Student: The target is an alpha/beta hydrolase from Pseudomonas, with this sequence: MGAETVTCEKGNNYKLHKEHTLTDKKDVSVKAVPVESTKAVVVFVGGAGDKESYYFSGPYGNIQEAHKYFDQRVQDLATEGKYKSDWLGYNEVKGKKDIQRYVLSLIPYKSCPVYIVGHSLGGWNGAHLTKIMSEWGYRVQMLVTLDPVGEGALVWLGSDIYFDRPDPVAANWVNIKATPSKRDPSDGVADFGEKWLITCGPSLNVNVDTNHANALGLFTARIAGNKSAGDLLFDSIMEGFS

The starting design is a 63-residue minibinder: MPNRRRTRAELEAYMAEQGEPRNEEDLAELLRRLAEEIGPDDPGAVIDATFLLAHIFFARQMA

Modelled complex:
């Protein structure tokens, strides 16, 4: 009997056991793109109603706007087939079937660097996604959480939200909390849903003066000298090309 | 309609029928009733409706 390849993958030492829950299912991910071509996959995960126009397509930048901003920045990489991305609702990363359908389908090989950007409920579920993907042998290079919410009464509603507090697993974790000097209704909603109280874990954990619903503003605020989370994400992706 | 989401107008009508909440305790009770009315078959519908209704409440508090 030939030994199954065991893996202690580079930068991936989350699992000491050889458990391959997805490999048992013959989930044949993307075959349409050459494996060597794709160097980064970025998944943006939104919160409640992010796929709906309940803010008139948002007077605020939502996760879709953060996705659009970032895609424009990396347009050359996308044209060359080196970059793929999508934006998803929090519910589209809840559970094995949805993760396989909406996330793993983007990833052409297990060592491909994956980046997760989650806003609000999408930050909570996106953080859970990082641990699940890591346990399944995928490489999560960076997690960005934009004012994540999920601690409170939403659990009692029997929801598409993971019940337990996330324990994310990524090579780098950037967390941004909205601390607006001038509140708007979205900040009340976030407080009511109860923000994920994050005091340690991220390599960078920053408060910014913007409102909860402004995912684009959170993503582009200067948090590390003159760099935003979007800049740090870009830098991480570009390091993978050298 | 498992993926249909309630509109803002429908939620405003619901608030009018049930009585507009005056504080967060009233809001929490209104959200519980809404979740029961929507039912458990589409949890995302419950979450999206309750967040939008909460947003309507906080927007009115600030107006």
């Amino acid at each position: 009997m030939g030994a199954e390849t065991v893996t202690c993958e580079k930068g991936n030492n989350y699992k000491l056991h050889k458990e391959h829950t997805l490999t048992d299912k013959k989930d044949v991910s993307v075959k349409a793109v050459p494996v060597e071509s794709t160097k980064a996959v970025v998944v943006f995960v939104g919160g409640a109603g992010d796929k709906e126009s309940y803010y008139f397509s948002g007077p605020y930048g939502n996760i879709q706007e953060a996705h659009k901003y970032f895609d424009q920045r990396v347009q050359d990489l996308a044209t060359e087939g080196k970059y793929k991305s999508d934006w998803l609702g929090y519910n589209e990363v809840k559970g094995k079937k949805d993760i396989q359908r909406y996330v793993l389908s983007l990833i052409p090989y297990k060592s491909c660097p994956v980046y997760i950007v989650g806003h609000s409920l999408g930050g909570w579920n996106g953080a859970h996604l990082t641990k699940i993907m890591s346990e399944w042998g995928y490489r999560v290079q960076m997690l960005v959480t934009l004012d994540p919410v999920g601690e409170g009464a939403l659990v009692w509603l029997g929801s598409d939200i993971y019940f337990d507090r996330p324990d994310p697993v990524a090579a780098n974790w950037v967390n941004i909390k909205a601390t607006p000097s001038k509140r708007d209704p979205s900040d009340g909603v976030a407080d009511f849903g109860e923000k994920w109280l994050i005091t340690c874990g991220p390599s960078l954990n920053v408060n910014v003066d913007t409102n909860h619903a402004n995912a684009l503003g959170l993503f582009t605020a200067r948090i590390a000298g003159n760099k935003s989370a979007g800049d740090l994400l870009f830098d991480s992706i570009m390091e993978g090309f050298s | 309609m498992p993926n249909r989401r309630r509109t803002r107008a429908e939620l405003e009508a619901y608030m009018a029928e049930q009585g507009e909440p005056r504080n967060e305790e009233d809001l929490a009770e209104l959200l519980r009733r809404l979740a029961e009315e929507i039912g458990p078959d589409d949890p995302g519908a419950v979450i999206d409706a309750t967040f939008l209704l909460a947003h309507i409440f906080f927007a009115r508090q600030m107006a």

How does it sit?

Tutor: All structures and effects here come from computation, not experiment. The binder's third helix makes most of the contacts. Its I47 lies against target Y90 and I161, its D48 hydrogen-bonds to target Y90 and the G49 backbone, and its F51 reaches target A48, L121 and V189. Further along, binder H55 and F58 cover target P185 and V189, while the second helix rests on target F192.

Student: Each step changes the template, the best design so far. What does G44S do to the binder?

Tutor: It is predicted to improve binding. Glycine, early in the third helix, offers only backbone hydrogen bonds to target Y90 and D160. Serine keeps these and adds side-chain contact with both residues and N91, probably filling a small polar gap. G44S enters the template.

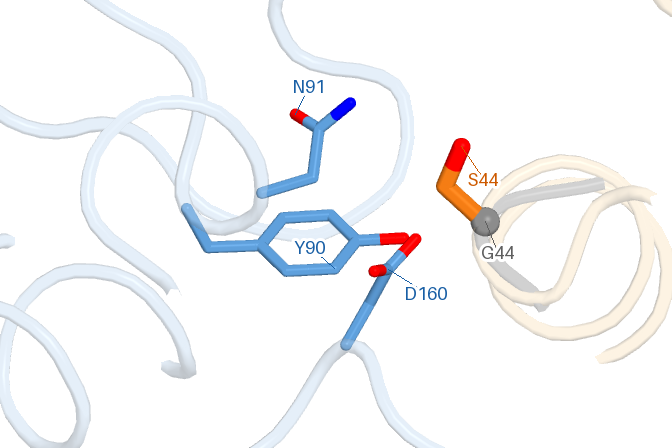
G44S beside target Y90, N91 and D160, with the old side chain gray, the new one orange and target residues blue. Only one of the repeated predictions is pictured each time, with dashes for its possible hydrogen bonds; the description keeps to bonds found in a majority of the models.

Student: And L31Y, in the second helix?

Tutor: It is predicted to be neutral. Leucine touches target F192, whereas tyrosine meets L154 and L157 instead. Trading one hydrophobic contact for another seems to gain nothing, and the template stays.

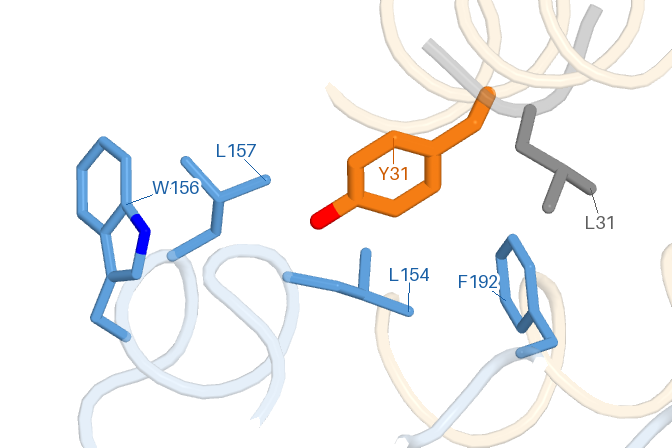
L31Y with target L154, W156, L157 and F192.

Student: What about E24M+L31V+L52F+A59G?

Tutor: The modelled interface is about as good as before, so none is kept. Binder M24 and V31 still touch target F192, and V31 adds W156. Phenylalanine at 52 reaches target G49 and F56, where leucine has no lasting contact, but glycine at 59 nearly loses target P185. Gains and losses may cancel.

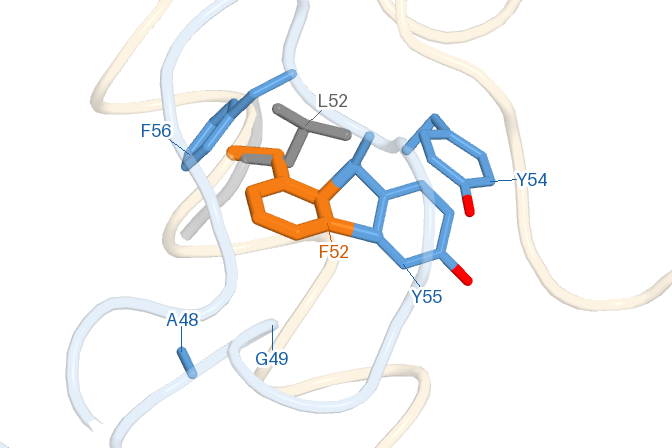
L52F with target G49, Y54, Y55 and F56.

Student: How does D48Y+F51L fare?

Tutor: It is predicted to be strongly deleterious. Tyrosine loses the aspartate's hydrogen bonds to target G49 and Y90 and only grazes F56. The smaller leucine keeps target A48 but lets go of L121 and V189. A polar anchor and a hydrophobic one vanish together, so either could be responsible.

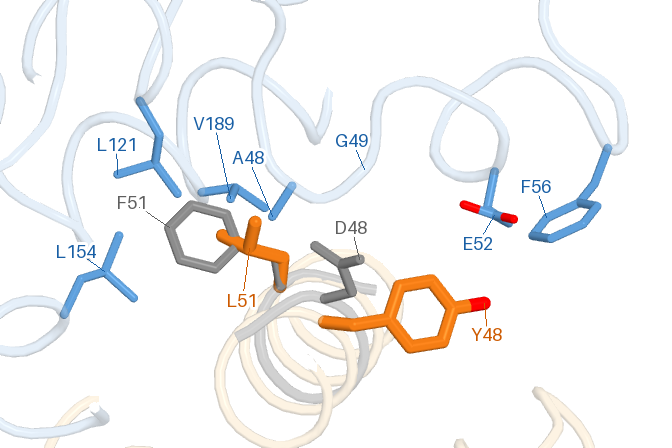
D48Y+F51L with target A48, G49, E52, F56, L121 and V189.

Student: And F51W+L52R?

Tutor: Affinity is expected to stay about the same. Tryptophan retains the phenylalanine's partners and adds target Y54 and V149, while arginine lies against target Y54 and F56. However, binder S44 loses its hold on target Y90, which may offset this. The template is unchanged.

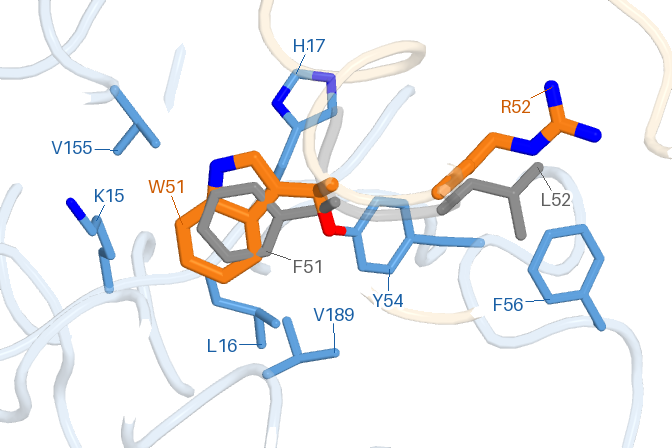
F51W+L52R with target residues including Y54, F56 and V189.

Student: What happens with I47A+D48F?

Tutor: The modelled interface deteriorates. Alanine is too short to reproduce the isoleucine's packing on target Y90 and I161. Phenylalanine touches target G49 and E52, but its ring cannot replace the aspartate's hydrogen bonds. Both losses plausibly contribute.

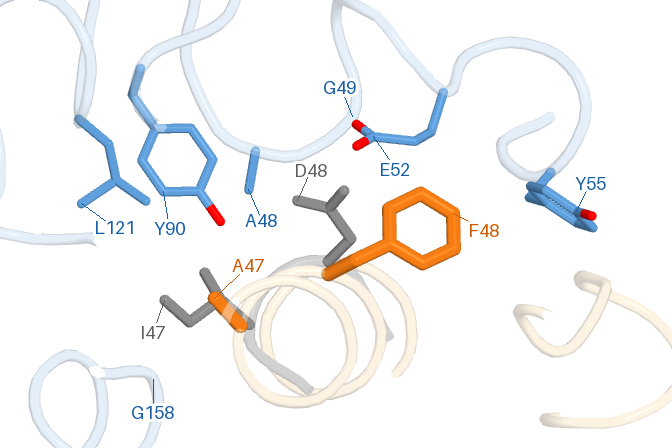
I47A+D48F with target A48, G49, E52, Y90 and G158.

Student: What does S44D do?

Tutor: This substitution is predicted to impair binding. Aspartate hydrogen-bonds to target Y90 and N91, but gives up the serine's backbone bond to D160 and places a negative charge beside that acidic residue. Repulsion is a likely cost, and serine stays.

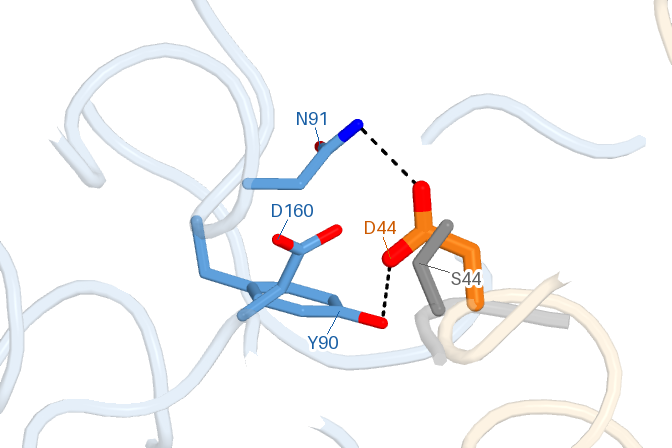
S44D with target Y90, N91 and D160.

Student: And F51W+H55Y?

Tutor: The pair is expected to enhance affinity. Tryptophan adds target V149 to A48, L121 and V189. Tyrosine keeps the histidine's contacts with target P185 and V189 and extends to S186. The larger rings appear to fill this surface more fully. Since F51W gives no net gain alongside L52R, we cannot credit it alone. Both join the template.

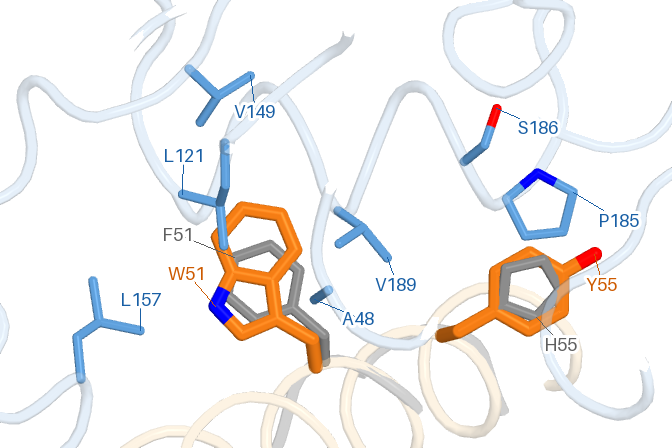
F51W+H55Y with target A48, L121, V149, P185, S186 and V189.

Student: What about L27M+L31I+P43I+M62K?

Tutor: Binding is predicted to be greatly impaired. Methionine at 27 hardly reaches target F192, which leucine packs against, and lysine at 62 loses the methionine's contacts with target D184 and P185. The two isoleucines keep their predecessors' partners. Lost packing may matter, as may removing a proline from the start of the third helix, but the contacts don't single out a cause.

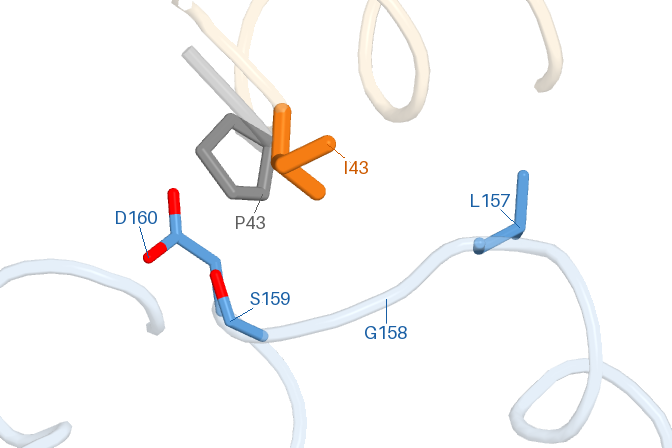
P43I with target L157, G158, S159 and D160.

Student: How does L27Q+F58Q turn out?

Tutor: It is predicted to be deleterious. Glutamine at 27 only brushes target F192. At 58, glutamine keeps target P185 and G188 but loses the phenylalanine's V189 and F192 contacts. Polar amides are probably poor covers for this hydrophobic patch.

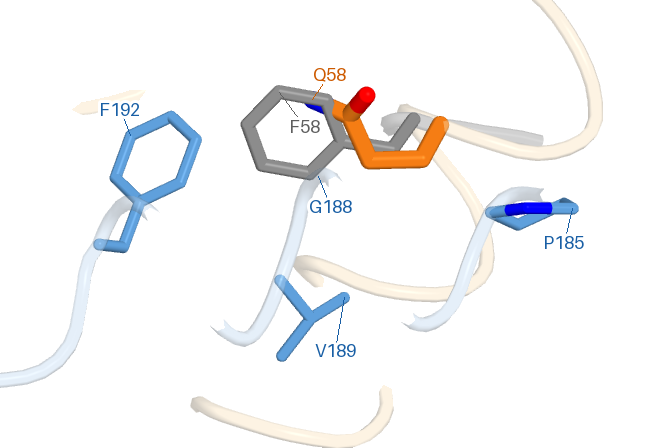
F58Q with target P185, G188, V189 and F192.

Student: And R8V+T50S+L52R+F57W?

Tutor: The modelled interface improves. In the first helix, where R8 has no lasting contact, V8 forms a hydrogen bond with target Y55, backbone to backbone. Arginine at 52 keeps the leucine's contact with target F56, adds G58 and hydrogen-bonds to the P59 backbone. Binder R5 also gains a salt bridge to target E52, though binder S44 loses target Y90. Positions 50 and 57 make no persistent contact before or after. A better grip on this target loop is the likely benefit, but no substitution is isolated. All four enter the template.

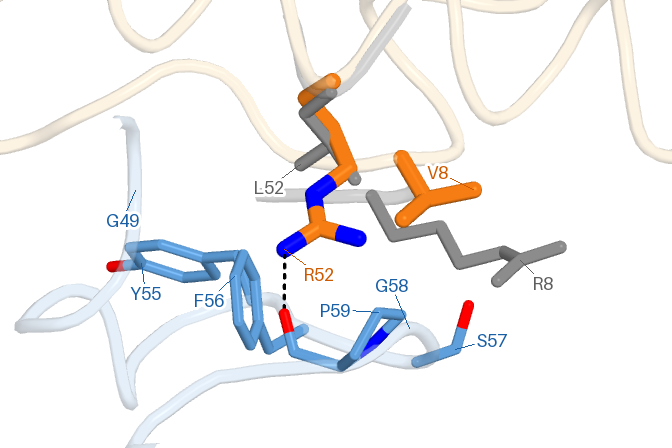
R8V and L52R with target Y55, F56, S57, G58 and P59.

Student: What does R4N+L31I+I47E+D48E give?

Tutor: It is expected to reduce affinity. Asparagine loses the arginine's contact with target Y55, while I31 keeps target F192 and adds L154. Glutamate at 48 preserves the aspartate's hydrogen bonds. Glutamate at 47 makes new ones, to target Y90, S159 and D160, but puts a negative charge near D160 in place of a hydrophobic side chain. As with S44D, that charge may be costly.

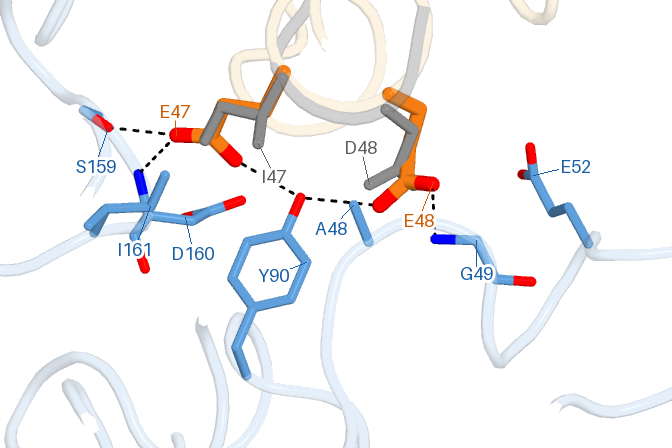
I47E+D48E with target G49, E52, Y90, S159, D160 and I161.

Student: And E24D+L31F+D48I+F58Y?

Tutor: The modelled interface deteriorates sharply. The shorter D24 scarcely reaches target F192, while F31 keeps it and adds L154. Tyrosine at 58 retains all the phenylalanine's partners. Isoleucine at 48 loses the hydrogen bonds to target G49 and Y90, making it the chief suspect, though the others may contribute.

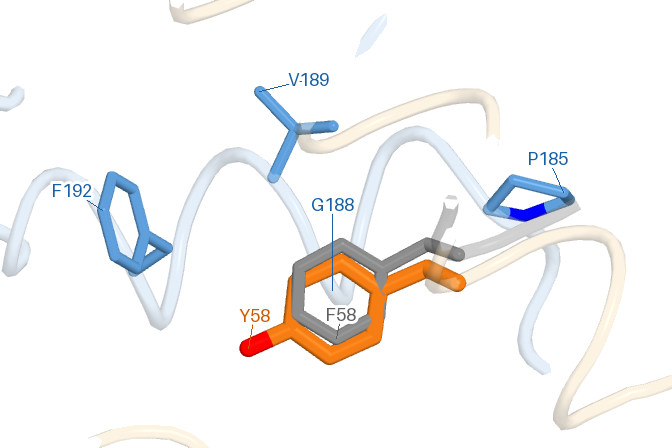
F58Y with target P185, G188, V189 and F192.

Student: What about F58S?

Tutor: It is predicted to be strongly deleterious. Phenylalanine spans target P185, G188, V189 and F192, whereas serine reaches only P185. As a lone substitution, it isolates the importance of this position, probably because a large ring is needed to cover the patch.

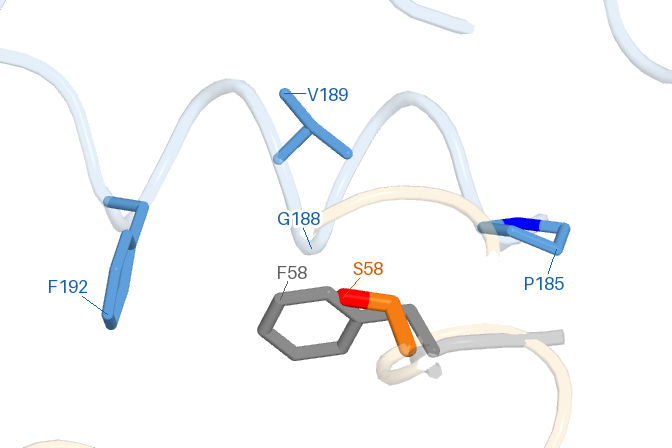
F58S with target P185, G188, V189 and F192.

Student: And V8E+A59M?

Tutor: The pair is predicted to impair binding. Glutamate keeps the backbone bond to target Y55 and adds hydrogen bonds to S57, while methionine touches target P185 just as alanine does. Binder R52 loses its bond to target P59, but the contacts don't clearly explain the result.

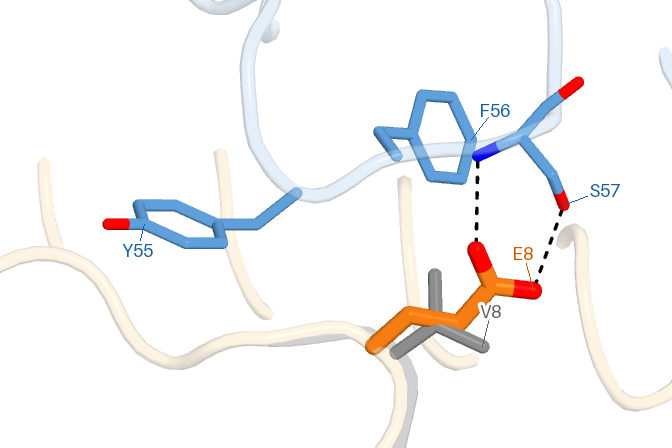
V8E with target Y55, F56 and S57.

Student: Which design is best overall?

Tutor: The template carrying R8V+G44S+T50S+F51W+L52R+H55Y+F57W. It is predicted to bind far better than the start, with a confidently modelled interface. Its sequence is: MPNRRRTVAELEAYMAEQGEPRNEEDLAELLRRLAEEIGPDDPSAVIDASWRLAYIWFARQMA

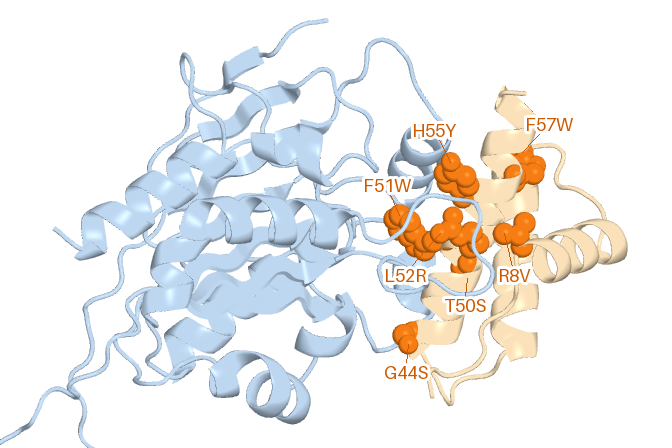
The final complex, with the target pale blue, the binder pale orange and side chains that differ from the start as orange spheres.

Student: So what does this target want from a binder?

Tutor: The predictions favor a helix bearing aromatic rings: phenylalanine at 58 over target V189 and F192, and, as a pair, tryptophan at 51 toward target L121 and V149 with tyrosine at 55 on target P185. They favor small, uncharged serine at 44, isoleucine at 47, and aspartate at 48 bonding to target G49 and Y90. Arginine at 52 and valine at 8 engage the target loop from Y55 to P59, and leucine at 27 covers target F192, while 31 is more tolerant.

They disfavor small or polar residues at 58, new negative charge near target D160, and hydrophobic or aromatic replacements at 48, although those at 48 are seen only in combination. Extra hydrogen bonds alone do not ensure better predicted binding.